Student: The site on this deoxynucleoside kinase domain-containing protein, from an unclassified Prymnesiovirus, mixes greasy side chains with charged and polar ones. How can a nanobody cover the former while finding partners for the latter?

Target: MTTDKQPIIISFEGNIGSGKSSIFKYVEHNCDTIFSNELKICFIPEPKNVILSIVDYYDLSYQMYAYITRIYALNDAIGKNYDIIFTERSMLSDKNVFGKMARKEFASYNIDENIYYKLYTKLYAKFEPYLDNIKFIYIRTTPDACLNRINKMYNKGDYYMLYNIQNYHHFYDVWLNTTDMIEKNAVIIINGNNETNKSLFVENNFYDILMNKIVKFVSK

Starting nanobody: DVQLVESGGGLVQAGGSLRVSCAASGRTFDIAAMGWFRQAPGKEREFVAAIFPVTGNTYYADSVKGRFTISRDSAKNTVYLQMNSLKPEDTAVYYCAAETEPEDDTTEDIKLTHYWGQGTQVTVSS

Modelled complex:
Amino acid sequence: MTTDKQPIIISFEGNIGSGKSSIFKYVEHNCDTIFSNELKICFIPEPKNVILSIVDYYDLSYQMYAYITRIYALNDAIGKNYDIIFTERSMLSDKNVFGKMARKEFASYNIDENIYYKLYTKLYAKFEPYLDNIKFIYIRTTPDACLNRINKMYNKGDYYMLYNIQNYHHFYDVWLNTTDMIEKNAVIIINGNNETNKSLFVENNFYDILMNKIVKFVSK
Amino acid sequence: DVQLVESGGGLVQAGGSLRVSCAASGRTFDIAAMGWFRQAPGKEREFVAAIFPVTGNTYYADSVKGRFTISRDSAKNTVYLQMNSLKPEDTAVYYCAAETEPEDDTTEDIKLTHYWGQGTQVTVSS
Repeated sequence: MTTDKQPIIISFEGNIGSGKSSIFKYVEHNCDTIFSNELKICFIPEPKNVILSIVDYYDLSYQMYAYITRIYALNDAIGKNYDIIFTERSMLSDKNVFGKMARKEFASYNIDENIYYKLYTKLYAKFEPYLDNIKFIYIRTTPDACLNRINKMYNKGDYYMLYNIQNYHHFYDVWLNTTDMIEKNAVIIINGNNETNKSLFVENNFYDILMNKIVKFVSK
Repeated sequence: DVQLVESGGGLVQAGGSLRVSCAASGRTFDIAAMGWFRQAPGKEREFVAAIFPVTGNTYYADSVKGRFTISRDSAKNTVYLQMNSLKPEDTAVYYCAAETEPEDDTTEDIKLTHYWGQGTQVTVSS
């Protein structure tokens, strides 16, 4: 009987408006060109019904729905003998970024925040063997650039105030932009501002260069 | 460092075809793009074609689109430029170029290191 190979799990991470979803989709659409055809690769997108409004963000039932949806999708993918599983955010995003923001916003209320983390802990423990070796592709985009992109799409200043975007940026940096994570080759940090590279050949080569970085990162 | 060696240049009649090649050696794992430039006497060096190995994307100067094809041998780090329907205006020294990613790119500015071959002469007679 086969001992299933442990898949390499790689999560795309980034602030709201960072460009994370566009990069994830590009990798998904071009994976047969970018990676060997012998590799079996799975893509788990961010749950579709997770991000509707700031109220939904702080709603415990909605956060639980998102968390359970990620767990279900990961459990399903692990059972299918993939070599690589790419996820668009992860259970660790919920723990290290969005959960922290929720606690920050409810610090002045008498709310039993431990229920949220007890549930996370109980479900997390089921996947701990797969999560200890997760790698991250961190699309790091300045808060101002993220906000500008969000405002072009949604025209919703209050929901995506600079304050919120700055805090998400901070939590991502504290989690992923560390010497320890970089030296362990657990994270690669990508400049998501789409600044012009000084190429001899072409001006618009962001994705070409990015794919080169991702392939090197995946191959270790 | 990367070393680039061109070959395949020569004399050809207008309307003819010629294939030039560029073999890369050294630190070839770091090559992010390869391509061709050309320089006619008394003129500035101009872009001809490029290929990005990971995506497979190719790019061409307007003056050569439809006539020139850039390709890569994935096993050998060798890039080819197939030049068809050659015109006297295509007469130039053709230079291979490569770009590599910097080892440390944690900064905002990404500066690609450039390498050049010695050039190969292509002459198109009328």

Tutor: We can compare variants with the baseline, the best design so far, numbering each chain sequentially rather than by an antibody scheme. All structures and outcomes here are computed, not measured. Initially, the binder's framework and CDR3 cover the target's L200 and F201, CDR2 meets its helical D208, and binder acids pair with its K213 and K216.

Student: What happens in CDR2 with F to L at position 52 and Y to A at position 59?

Tutor: A large predicted loss, with no reliable binding arrangement. Both binder rings lie against target V202 in the baseline, and Y59 hydrogen-bonds to target D208. Smaller side chains probably leave that surface poorly covered.

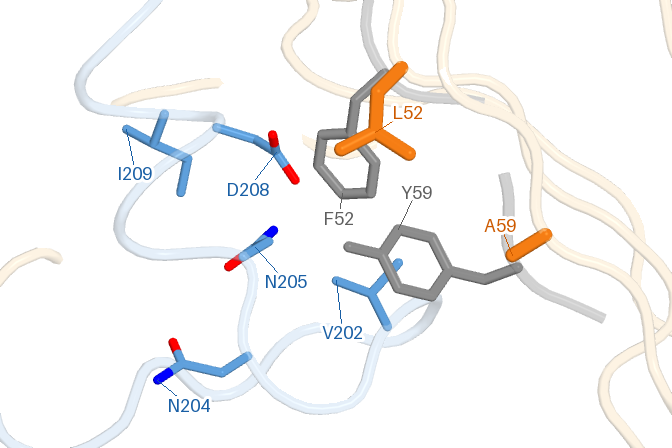
F to L at position 52 and Y to A at position 59 near target V202 and D208, with old side chains gray, new ones orange and target residues blue. Throughout, dashed lines are the polar contacts of just the one model drawn; some don't hold up in repeat predictions, and the text doesn't count them.

Student: And A to I at position 33, Y to S at 59, E to G at 101 and D to V at 105?

Tutor: These are computed to be strongly unfavorable, leaving the placement uncertain. They remove the acids paired with target K213 and K216, drop the Y59 ring and add bulk beside target F201. Any could contribute.

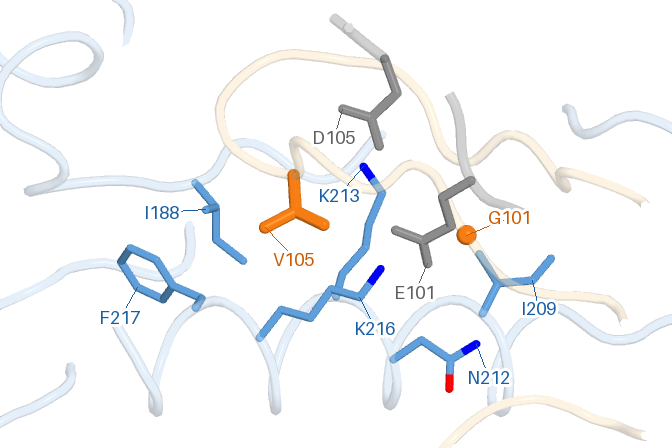
E to G at position 101 and D to V at position 105 near target K213 and K216.

Student: What about N to Y at position 57, A to M at 97, E to Y at 99 and E to Q at 101?

Tutor: The predicted loss is large, and no dependable complex emerges. In the baseline, binder N57 hydrogen-bonds to target D208, while E99 bonds to target S199 and the L200 backbone. Larger residues may disrupt those bonds or crowd target F201.

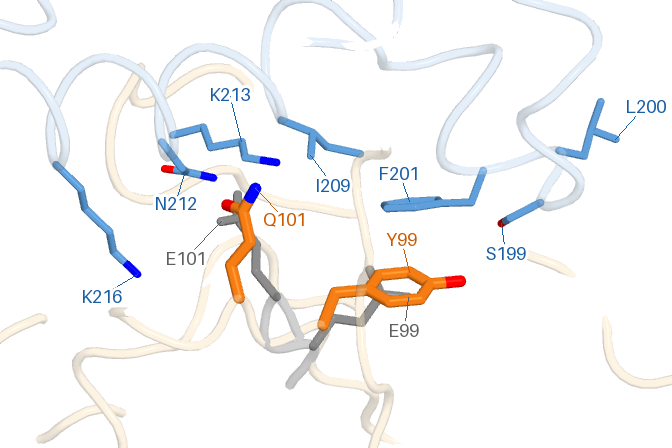
E to Y at position 99 and E to Q at position 101 near target S199, F201 and K216.

Student: How do F to Y at position 52 and I to T at 110 fare?

Tutor: They give a predicted gain and enter the baseline. Binder Y52 still lies against target V202 and now hydrogen-bonds to S199 and N205. In CDR3, T110 adds bonds to target N197 and K213. Both hydroxyls plausibly suit these polar neighbors, although binder E101 loses its salt bridge.

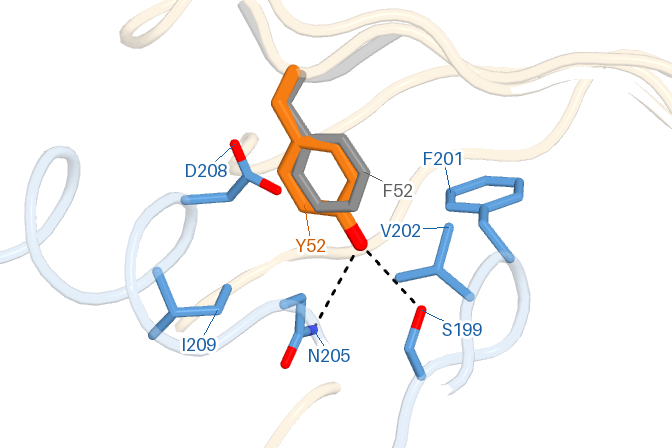
F to Y at position 52 near target S199, V202 and N205.

Student: Suppose we take Y to F at position 59, E to D at 103, E to W at 108 and T to L at 110.

Tutor: That is computed to be unfavorable. Binder W108 reaches a greasy target patch including I190, F206 and L210, but gives up the salt bridge to R140. Side-chain hydrogen bonds to target D208 and K213 also go, as does the contact with K220. The added packing apparently cannot compensate.

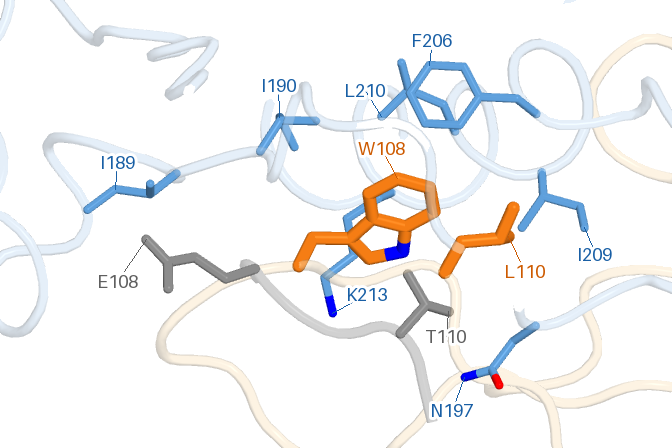
E to W at position 108 and T to L at position 110 near target I190, F206 and I209.

Student: And T to N at position 55 with E to Q at 101?

Tutor: A predicted loss. Binder N55 keeps the hydrogen bond to target D208 but packs less against it. Q101 drops the bond to target N212, and binder D30 loses its salt bridge to K216. New backbone bonds to that lysine seem insufficient.

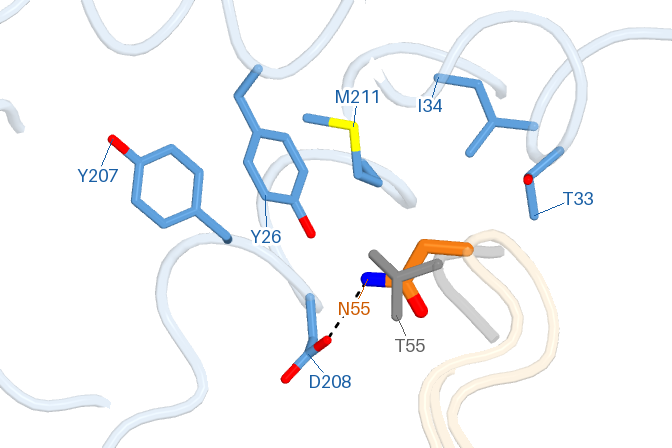
T to N at position 55 near target D208 and M211.

Student: What follows from G to R at position 56 and L to A at 112?

Tutor: The pair is computed to be favorable, so both carry forward. Binder R56 settles against target T33, which glycine only grazes, and E101 regains its salt bridge to target K216. However, A112 leaves target S199, and bonds to target R140 and K213 lapse, so the contacts only partly explain the gain.

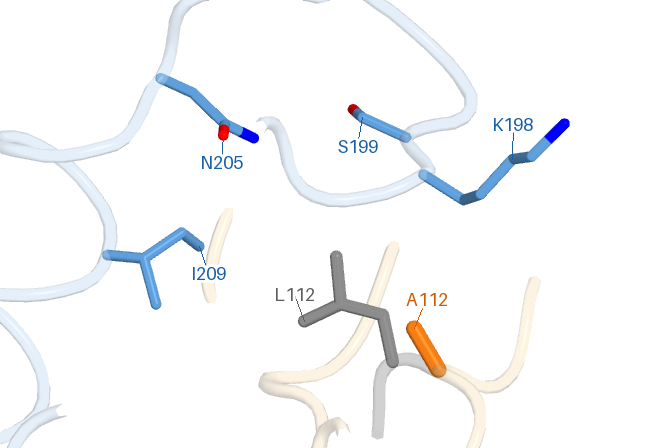
L to A at position 112 near target S199 and I209.

Student: Consider G to F at position 35, Y to F at 59, E to D at 99 and H to R at 114.

Tutor: They bring a large predicted loss, without a trustworthy model of the complex. A ring replacing glycine may crowd target F201. The hydroxyl that bonds to target D208 is also gone, and arginine changes the binder's surface beside target L200.

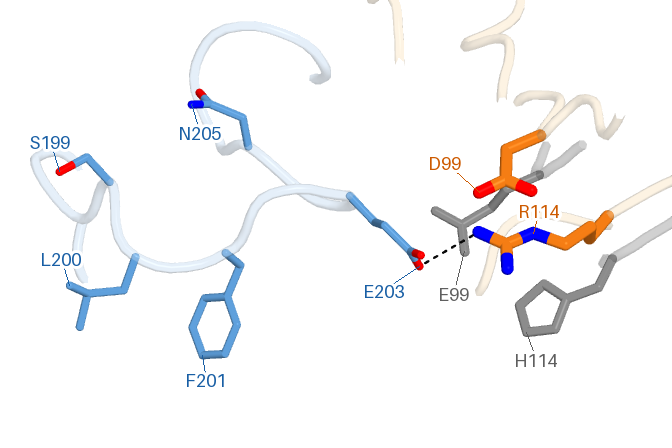
E to D at position 99 and H to R at position 114 near target S199, L200 and F201.

Student: What of A to G at position 33, Y to W at 52, E to D at 99 and P to R at 102?

Tutor: This variant is computed to be strongly unfavorable. Binder G33 nearly loses target F201, R102 leaves target I209, and W52 gives up target V202 and the N205 hydrogen bond. D99 keeps the glutamate's contacts, so the cause may lie with the others.

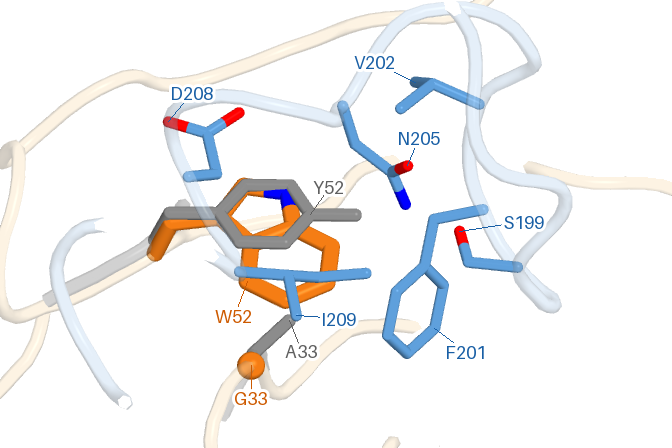
Y to W at position 52 and A to G at position 33 near target F201, V202 and N205.

Student: And D to S at position 30 with A to L at 112?

Tutor: Essentially no predicted change, so the baseline stays. Binder S30 gives up only a faint contact with target K216. L112 meets target I209 and the R140 salt bridge returns, but binder Y52 loses its hydrogen bond. These effects may cancel.

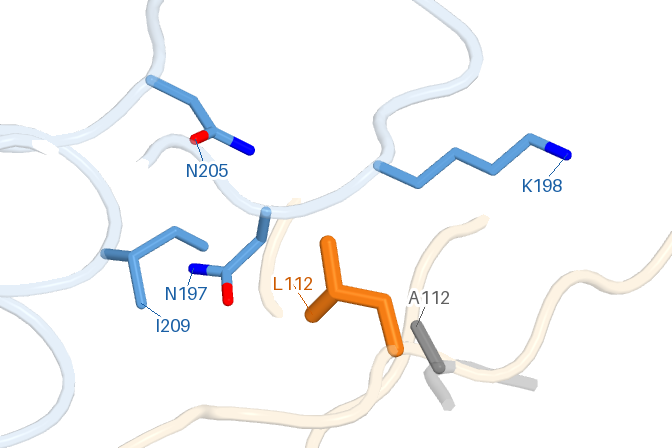
A to L at position 112 near target N205 and I209.

Student: How about D to K at position 30, Y to R at 52, E to L at 99 and P to N at 102?

Tutor: The result is a large predicted loss with no convincing placement. Leucine's side chain cannot make the hydrogen bonds of binder E99, arginine removes the ring against target V202, and lysine may repel target K216.

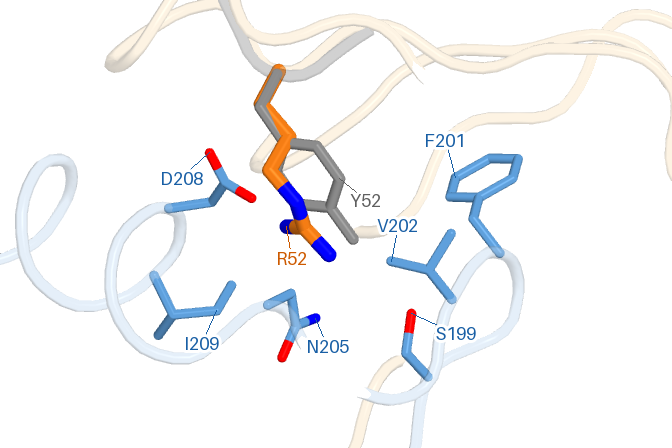
Y to R at position 52, overlaid on the baseline's pose, near target V202, N205 and D208.

Student: What happens with Y to M at position 59 and E to Y at 99?

Tutor: They are computed to be strongly unfavorable. Binder M59 still touches target V202, and Y99 touches F201, but hydrogen bonds to target D208, S199 and the L200 backbone vanish. Packing alone appears a poor substitute.

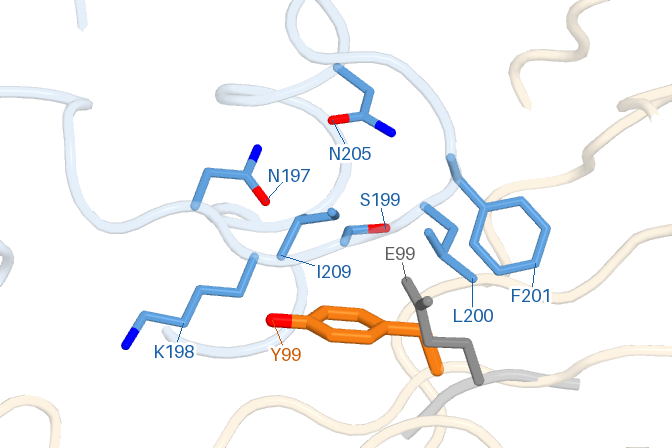
E to Y at position 99 near target S199, L200 and F201.

Student: And G to H at position 35, A to M at 50, T to R at 55 and E to W at 99?

Tutor: Here the predicted loss is large, and the binder finds no well-defined position. Three replacements add bulk around target F201, probably overfilling its pocket. Binder T55, which bonds to target D208, is lost too.

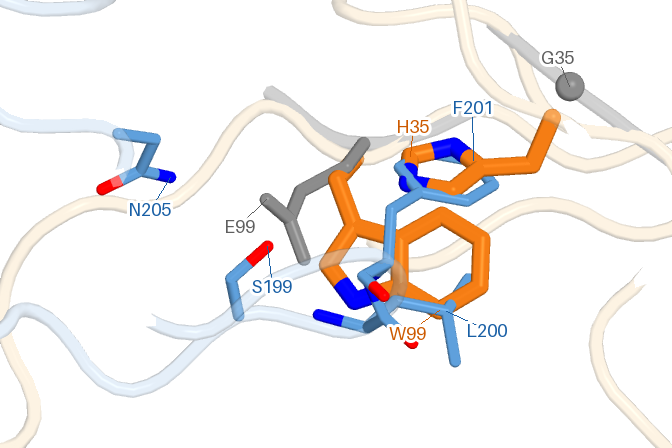
E to W at position 99 and G to H at position 35, overlaid on the baseline's pose, near target L200 and F201.

Student: What about A to V at position 32, E to M at 101, A to L at 112 and H to P at 114?

Tutor: A predicted gain, and all four are kept. Binder V32 presses more closely on target I209 and N212. M101 trades a salt bridge for packing along target N212, K213 and K216, plausibly because lysine stems are greasy. L112 meets target S199 and I209, while P114 loosens contact with L200. Binder E108 regains target R140, and D109 bonds to target N191. No single replacement can claim the credit.

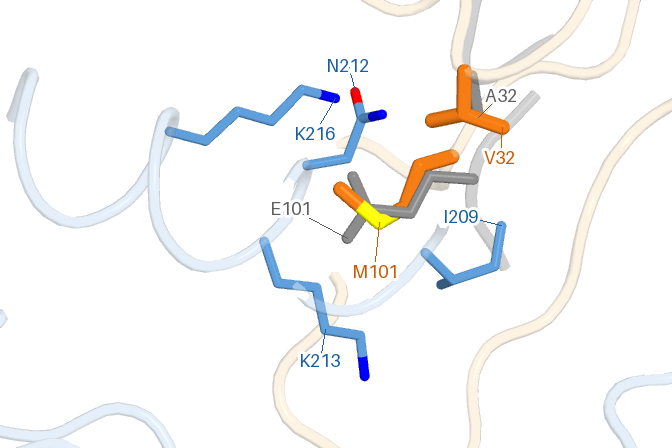
E to M at position 101 and A to V at position 32 near target I209, N212, K213 and K216.

Student: Which design is best overall?

Tutor: That one, with a confidently modelled interface and a large predicted gain over the start: DVQLVESGGGLVQAGGSLRVSCAASGRTFDIVAMGWFRQAPGKEREFVAAIYPVTRNTYYADSVKGRFTISRDSAKNTVYLQMNSLKPEDTAVYYCAAETMPEDDTTEDTKLTPYWGQGTQVTVSS

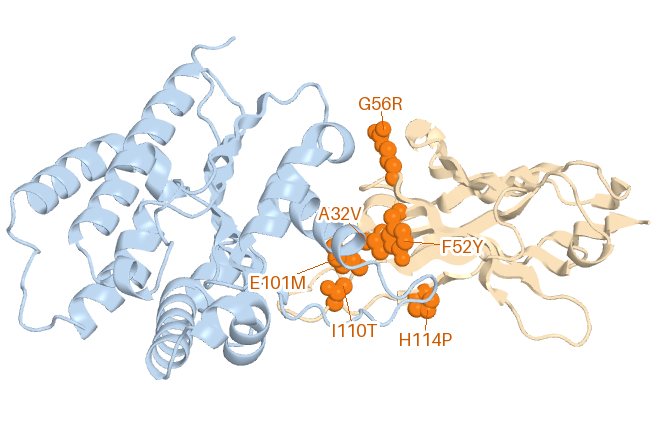
The final complex, with the target pale blue, the binder pale orange and side chains differing from the start as orange spheres.

Student: So what does this target want?

Tutor: The predictions favor a pocket for target L200 and F201, built from binder F37, F47 and W116, with small residues at 33, 35, 50 and 97. They favor tyrosines at 52 and 59 against target V202, and hydrogen bonds from binder T55, N57 and Y59 to target D208 and from E99 to the target's S199 loop.

Along the target helix, moderately sized greasy residues at binder positions 32 and 101 appear to fit, with threonine at 110. Binder acids at 30, 105 and 108 pair with target K216, K213 and R140. The predictions argue against crowding F201 or trading the bonds of Y59 and E99 for packing, though every variant combines replacements, so individual roles remain inferences.